Biochemist: The target is a bacterial CHAD domain-containing protein: MTPIGSRDGSDWAERLERLARAIPGVARYQDREGLRETDKQVRAHLADLLGDLSRILERAARRLTEARRLDRLPAVDGVARRVSILADRIRYASYGFAGVFDLHKIRETELAALHRFDLDLMEAVPRLRQPLMTLAEAATDEAAFPQALQAAQAALQDFENRLADRERVVRSLSG

The starting design is a 73-residue minibinder: MYKLSKEDRERLYEAFKIEFPGKSEEELEKMFDEALDMTYKAVEKIAEKKGIKLSKEQFISQVMMFFILALNS

Here is the predicted structure of the unmutated complex.
Amino acid sequence: MTPIGSRDGSDWAERLERLARAIPGVARYQDREGLRETDKQVRAHLADLLGDLSRILERAARRLTEARRLDRLPAVDGVARRVSILADRIRYASYGFAGVFDLHKIRETELAALHRFDLDLMEAVPRLRQPLMTLAEAATDEAAFPQALQAAQAALQDFENRLADRERVVRSLSG
Amino acid sequence: MYKLSKEDRERLYEAFKIEFPGKSEEELEKMFDEALDMTYKAVEKIAEKKGIKLSKEQFISQVMMFFILALNS
Repeated sequence: MTPIGSRDGSDWAERLERLARAIPGVARYQDREGLRETDKQVRAHLADLLGDLSRILERAARRLTEARRLDRLPAVDGVARRVSILADRIRYASYGFAGVFDLHKIRETELAALHRFDLDLMEAVPRLRQPLMTLAEAATDEAAFPQALQAAQAALQDFENRLADRERVVRSLSG
Repeated sequence: MYKLSKEDRERLYEAFKIEFPGKSEEELEKMFDEALDMTYKAVEKIAEKKGIKLSKEQFISQVMMFFILALNS
């Protein structure tokens, strides 16, 4: 997750250095085993990002309890739970099952297509993150909450649809 | 050094704009260009350090991946 003091992007080089250590896939992209390992590492990273968002929303839910806004609690907790489930779906994706997806049998062009879907999913994270952060900040705001909730739910649905589309494509390649 | 297509560059820029709200277009373009250049150099450095030759498609894919992951960090 982007540190609070770095919203101006000033630590970009350090972010890249950390990623290079955490995701050594550049060196492994050139063969099927490297591509598989890179995909797994990228998915774990995305799941961690989503997990952080879920925890932020859980904290917002606790603030609602403390503010005695029990009328808003189910909606915010529900969003947090959906984000957590989404993180798990990504981390333990269907083609992570040993018997569902065999990268040794997938042609290089099909592997490239899977990579593009992963990039598309990664590009969607900011469009999910922003409404979720806004919801967390607006949890106790009477005027902002309804619209923030609706936007968060819509963004979550869009992301879930994208993931479902990817899962469908992956299953068709296995079949 | 291989360059991103106009389409790929625009995809990255649109994602970048979402993460840095409240910036003028001039500021965003400058920040984006700098971030992208750093990302190119990071991928080149990693490939060089490991003695790996990347095809154009592989290089572009890695640049896009690292950029988006850094954006989401």

Where do they meet?

Structural biologist: On a mostly helical surface of the target. Binder helices 2 and 3 cover target W12, L16 and L19, and helix 3 extends across V42, L119 and M122 of the target. Binder helix 1 forms salt bridges with target R116, D120, E123 and R129, while a target loop, I23 to Y29, lines another edge. All the structures and binding outcomes we discuss are computed predictions, with no experimental measurement behind them.

Biochemist: The starting design is the current lead, then. Does F67W weaken its predicted binding?

Structural biologist: Yes, severely. Binder F67 rests against target W12, but with tryptophan there the binder has no reliable placement. The larger ring may simply not fit.

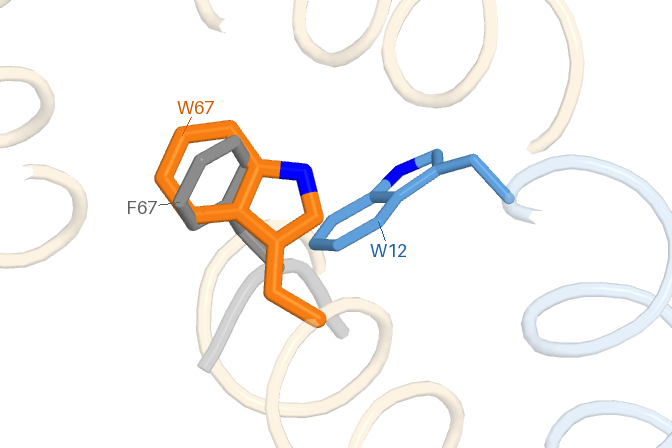
F67W overlaid on the earlier design's pose, with the old side chain in gray, the new one in orange and target W12 in blue. Each close-up shows one of several predicted models, with close polar atoms joined by dashes; the discussion ignores those that don't recur across predictions.

Biochemist: Is A42M+L71E an upgrade over the current lead?

Structural biologist: No, it's a large predicted downgrade. Binder A42 in helix 2 touches target L16, and binder L71 in helix 3 touches target W12. The variant has no dependable bound structure. Extra bulk at 42 or a charge at a hydrophobic contact could each be responsible.

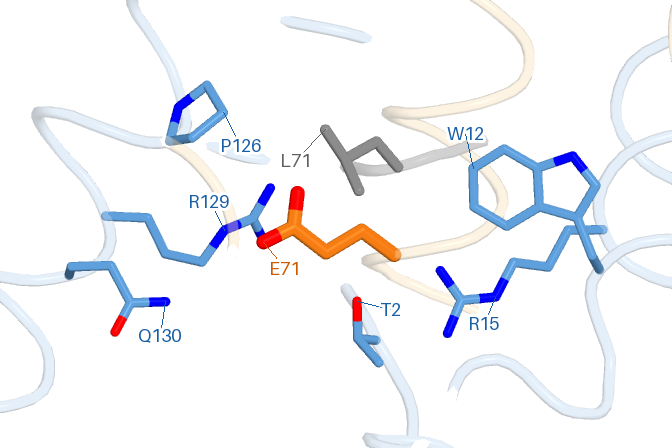
L71E overlaid on the earlier pose, with target W12, R15, P126 and R129.

Biochemist: Does the A35V+L71Y variant show enhanced affinity?

Structural biologist: No, its predicted affinity is greatly diminished. Both original residues contact target W12, with binder A35 also hydrogen bonding to it through the backbone. No convincing complex emerges after the change. Crowding around the tryptophan is plausible, but I can't assign it to either substitution.

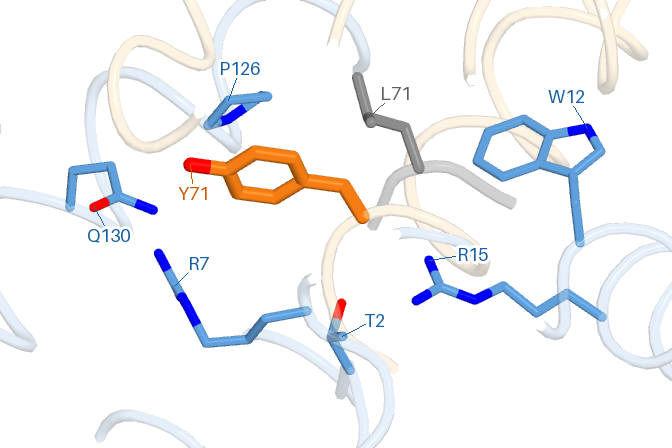
L71Y overlaid on the earlier pose, with target R7, W12, R15 and P126.

Biochemist: Is K50L+N72S worth synthesizing if I want tighter binding?

Structural biologist: Probably not; predicted binding looks unchanged. Binder L50 touches target A27 as the lysine does. Binder N72 lies against target L49, V125 and P126 and hydrogen bonds to the M122 backbone, whereas the shorter serine only grazes the first three. Binder K53 also loses a backbone hydrogen bond to target Q30. Those losses show no net cost, and the starting design stays.

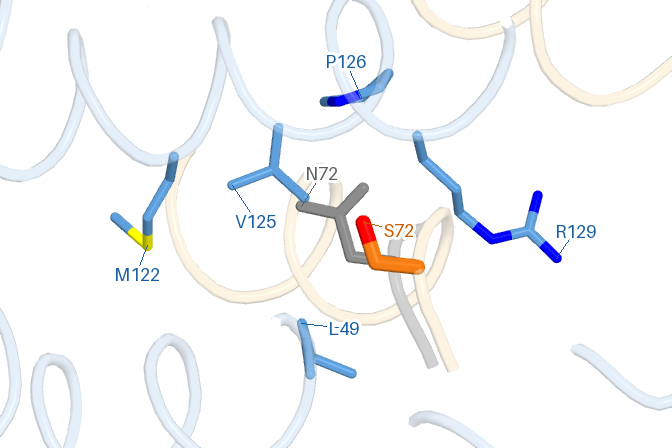
N72S beside target L49, M122, V125, P126 and R129.

Biochemist: What's Q58E likely to do to binding?

Structural biologist: Enhance it, by the prediction, so this becomes the current lead. Binder Q58 in helix 3 touches target Y29. Glutamate keeps that contact, hydrogen bonds to the Y29 backbone and reaches target R28, whose positive charge may suit it despite target E108 nearby. The neighbors shift too: binder K50, I52 and K53 give up contacts with target A27 and Q30, while binder K50, I52 and L54 gain target P24, R28 and V26, respectively.

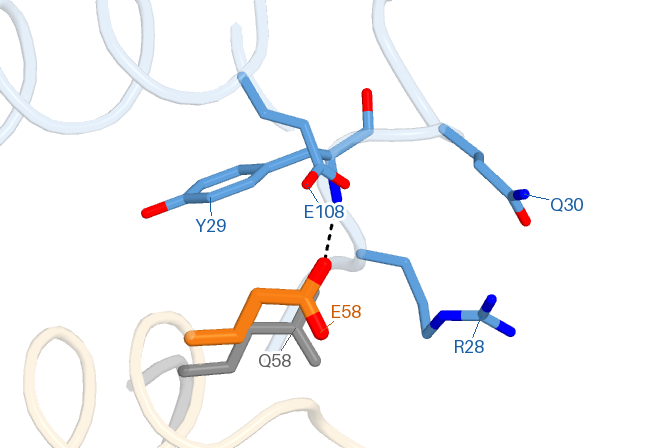
Q58E with target R28, Y29, Q30 and E108.

Biochemist: Should I expect E58Q+M65I to leave binding intact, or change it?

Structural biologist: Expect a change for the worse. Binder Q58 holds target Y29 but loses R28. Binder position 65 trades target T38 for V42 and L119, and binder N72 loses its hydrogen bond to target M122. Undoing the helpful glutamate could explain the drop, so this step says little about isoleucine itself.

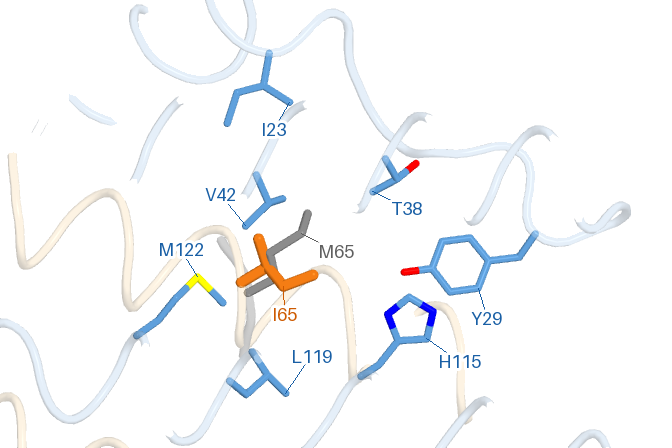
M65I among target T38, V42, L119 and M122.

Biochemist: Does D8N weaken binding?

Structural biologist: No, modelled binding looks unaffected. Binder D8 in helix 1 forms a salt bridge with target R116, while neutral asparagine makes no lasting contact. That bridge seems dispensable, though the current lead keeps D8.

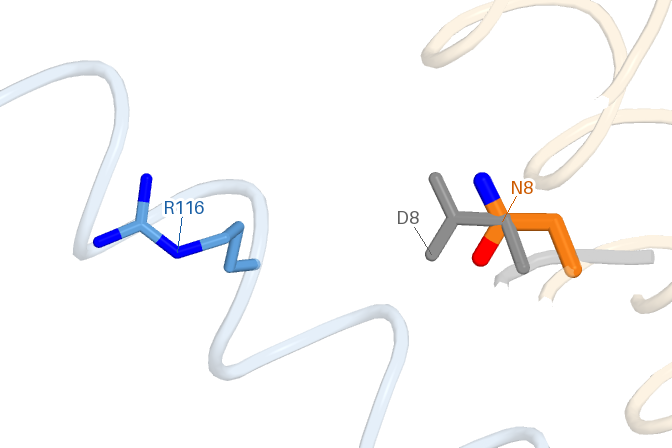
D8N with target R116.

Biochemist: Is A35V+A70V an upgrade over the current lead?

Structural biologist: No, it's a predicted downgrade. Binder V35 still touches target W12 but lacks alanine's backbone hydrogen bond. Binder A70, in helix 3, meets target W12 and R15, and valine adds L16 and L19. Those extra contacts may reflect crowding, although the lost bond could matter too.

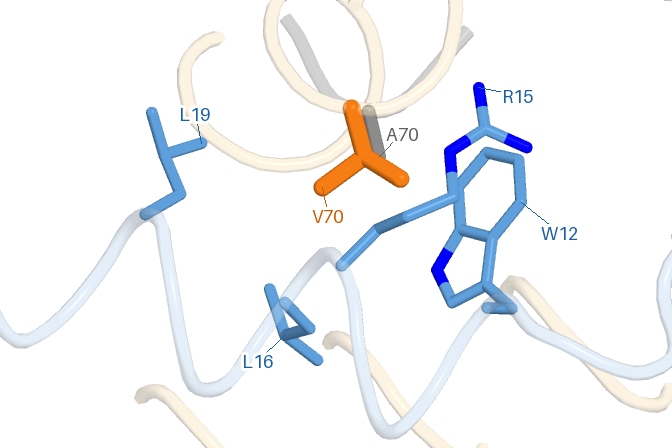
A70V against target W12, R15, L16 and L19.

Biochemist: Does I68V+L71K show enhanced affinity?

Structural biologist: No, computed affinity falls sharply. Binder I68 covers target L119, M122 and E123, while binder L71 touches target W12 and makes a backbone hydrogen bond with target R7. The variant's position is too uncertain to read contacts from. Shortening one side chain and charging the other probably erodes hydrophobic packing.

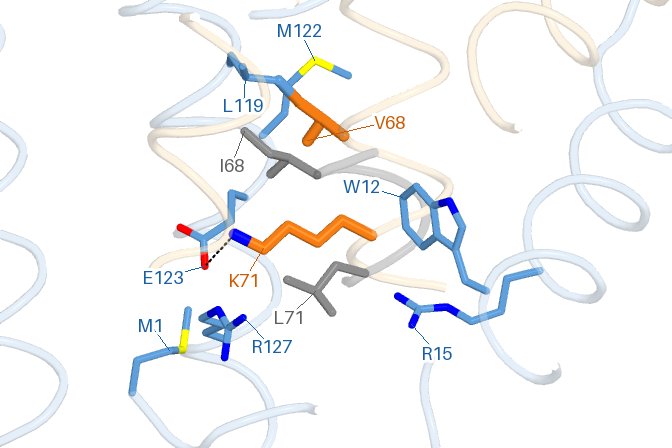
I68V+L71K with target W12, R15, L119, M122 and E123.

Biochemist: Is E57Y+E58K worth making for tighter binding?

Structural biologist: No, it's predicted to bind worse. Binder Y57 gains a hydrogen bond to the target A112 backbone but loses glutamate's contact with target Y29. Binder K58 leaves target R28 and Y29 for Q30 and a salt bridge with E108. Binder K50 and I52 also release target P24 and R28. I infer that the new bonds don't repay the lost grip on that loop.

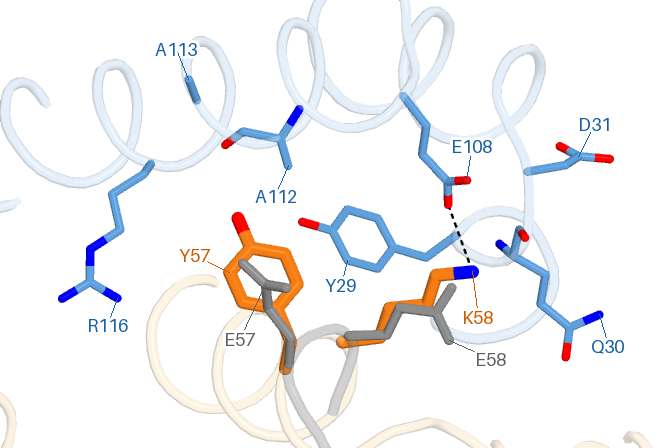
E57Y+E58K with target Y29, Q30, E108 and A112.

Biochemist: What's M65L+L69F likely to do?

Structural biologist: Likely diminish binding, as modelled. Binder position 65 exchanges target T38 for V42 and L119. Binder L69 sits among target L19, H45 and M122, and phenylalanine adds I23 and V42. The rigid ring may fit less comfortably, but the contacts alone don't explain the decline.

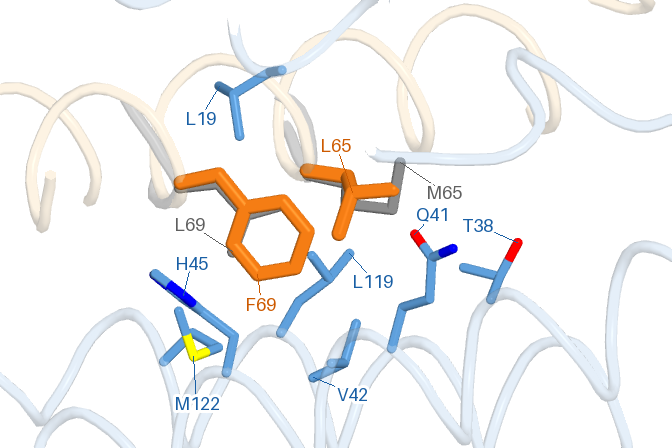
M65L+L69F among target L19, T38, V42, H45, L119 and M122.

Biochemist: Should I expect A15I+A35N to leave binding intact, or change it?

Structural biologist: Expect a change for the better, and both join E58 in the current lead. Binder A15 in helix 1 hardly reaches target E123, whereas isoleucine settles against E123 and P126. Binder N35 preserves alanine's packing and backbone hydrogen bond with target W12. Better filling at 15 is the visible difference, but this step doesn't separate the two substitutions.

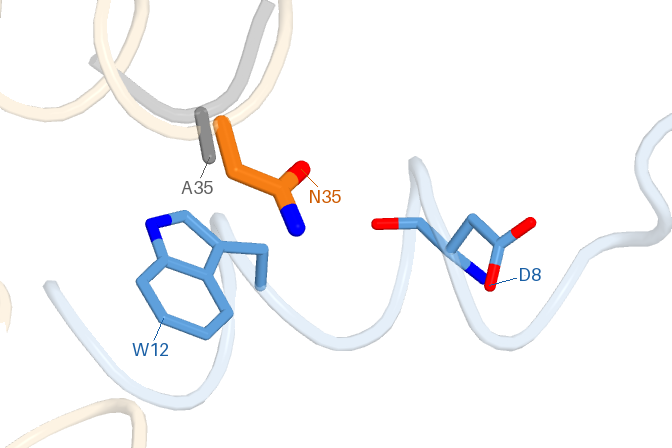
A35N with target D8 and W12.

Biochemist: Does A70I weaken binding?

Structural biologist: Yes, the predicted loss is large. Like valine, isoleucine keeps alanine's contacts with target W12 and R15 and adds L16 and L19. Binder S73 also stops resting on target R15. As a lone substitution, it suggests that position 70 has room only for a small side chain.

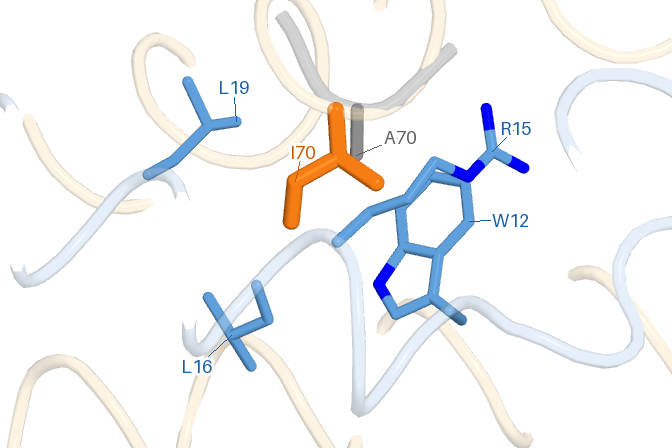
A70I against target W12, R15, L16 and L19.

Biochemist: Is F20R+F67K an upgrade?

Structural biologist: No, it's a steep downgrade in the prediction. Binder F20, in a loop, lies against target R7, and binder F67 against target W12. The variant finds no trustworthy binding arrangement. Arginine might repel R7, and lysine puts a charge where two aromatic rings meet, so either could hurt.

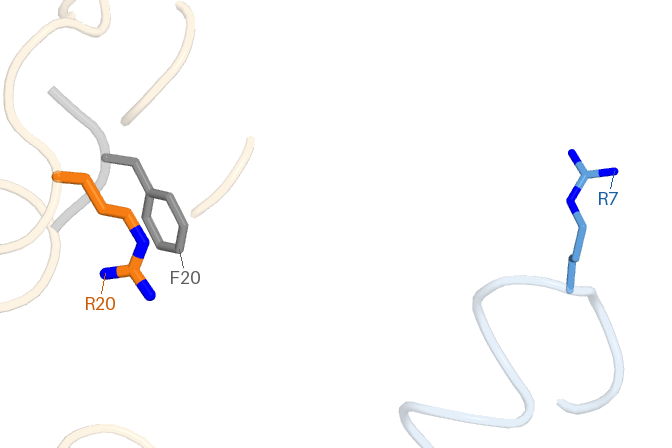
F20R with target R7.

Biochemist: Does T39I+L71Y show enhanced affinity over the current lead?

Structural biologist: No, expected affinity is much diminished. Binder T39 in helix 2 hydrogen bonds to target W12, which binder L71 also touches. The variant can't be placed with any certainty. Isoleucine lacks threonine's hydroxyl and tyrosine is bulkier than leucine, so both could disturb the fit around W12.

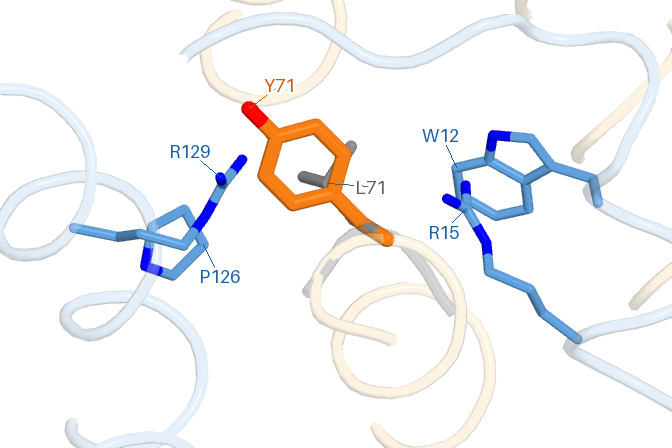
L71Y with target W12, R15, P126 and R129.

Biochemist: Is M65I+N72L worth synthesizing for tighter binding?

Structural biologist: Yes, likely worth it: predicted binding improves, and the current lead takes both. Binder position 65 keeps target M122 and swaps T38 for V42. Binder N72 here touches target V125 and P126, and leucine extends that to L49 and R129. Binder F66 also gains target I23. Leucine plausibly suits this largely nonpolar patch better than an amide, though the gain belongs to the pair.

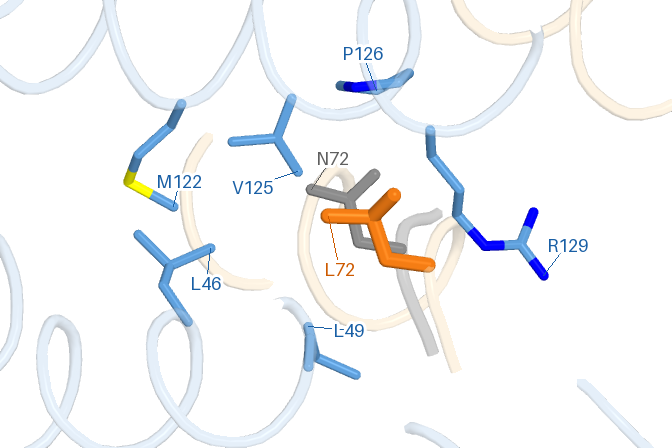
N72L among target L46, L49, M122, V125, P126 and R129.

Biochemist: What's A42E+F67V likely to do to binding?

Structural biologist: It's predicted to diminish it, so neither is kept. Binder position 42 still touches target L16, and 67 still touches target W12. Elsewhere, binder I15 gains target R127 and binder R11 loses its packing against target E123. I suspect that a carboxylate sits poorly beside leucine, or that valine covers tryptophan less well than phenylalanine does.

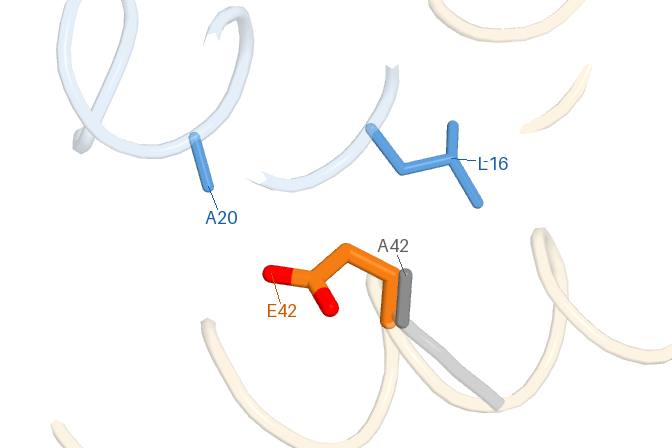
A42E beside target L16 and A20.

Biochemist: Which design comes out best overall?

Structural biologist: The one carrying A15I+A35N+Q58E+M65I+N72L. It has a confidently modelled interface and is predicted to bind far better than the start. Its sequence is: MYKLSKEDRERLYEIFKIEFPGKSEEELEKMFDENLDMTYKAVEKIAEKKGIKLSKEEFISQVMIFFILALLS

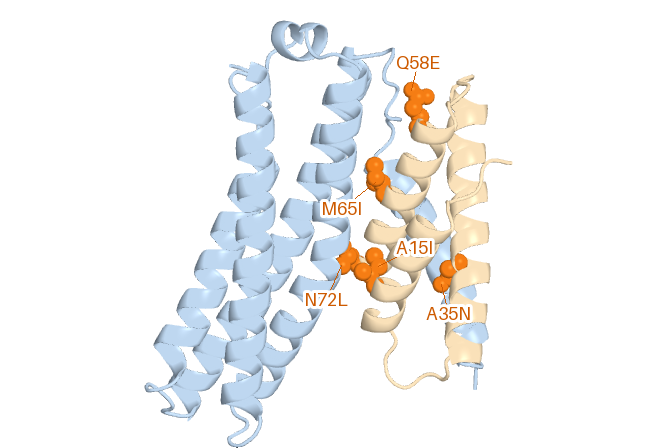
The whole final complex, with the target in pale blue, the binder in pale orange and side chains that differ from the start as orange spheres.

Biochemist: So what does this target want from a binder?

Structural biologist: The predictions favor a close fit around target W12, supplied by binder N35, M38, T39, F67, A70 and L71. Single substitutions argue for keeping phenylalanine at 67 and a small residue at 70. Leucine at 71 and the hydrogen bonds from 35 and 39 also look worth preserving, though that evidence comes from paired changes.

Along binder helix 3, they favor aliphatic side chains, with I65, I68, L69 and L72 covering the target surface around V42, L49, M122 and V125. Binder I15 adds packing on target P126. At the target's R28 and Y29 loop, they favor glutamate at binder position 58, while the salt bridge from binder D8 appears optional.

They disfavor extra bulk at binder 67 or 70, and variants that put charge at 42, 67 or 71 or loosen the hold on the target loop. A side chain that touches more target residues can still lower predicted binding, so its shape and chemistry have to suit the space.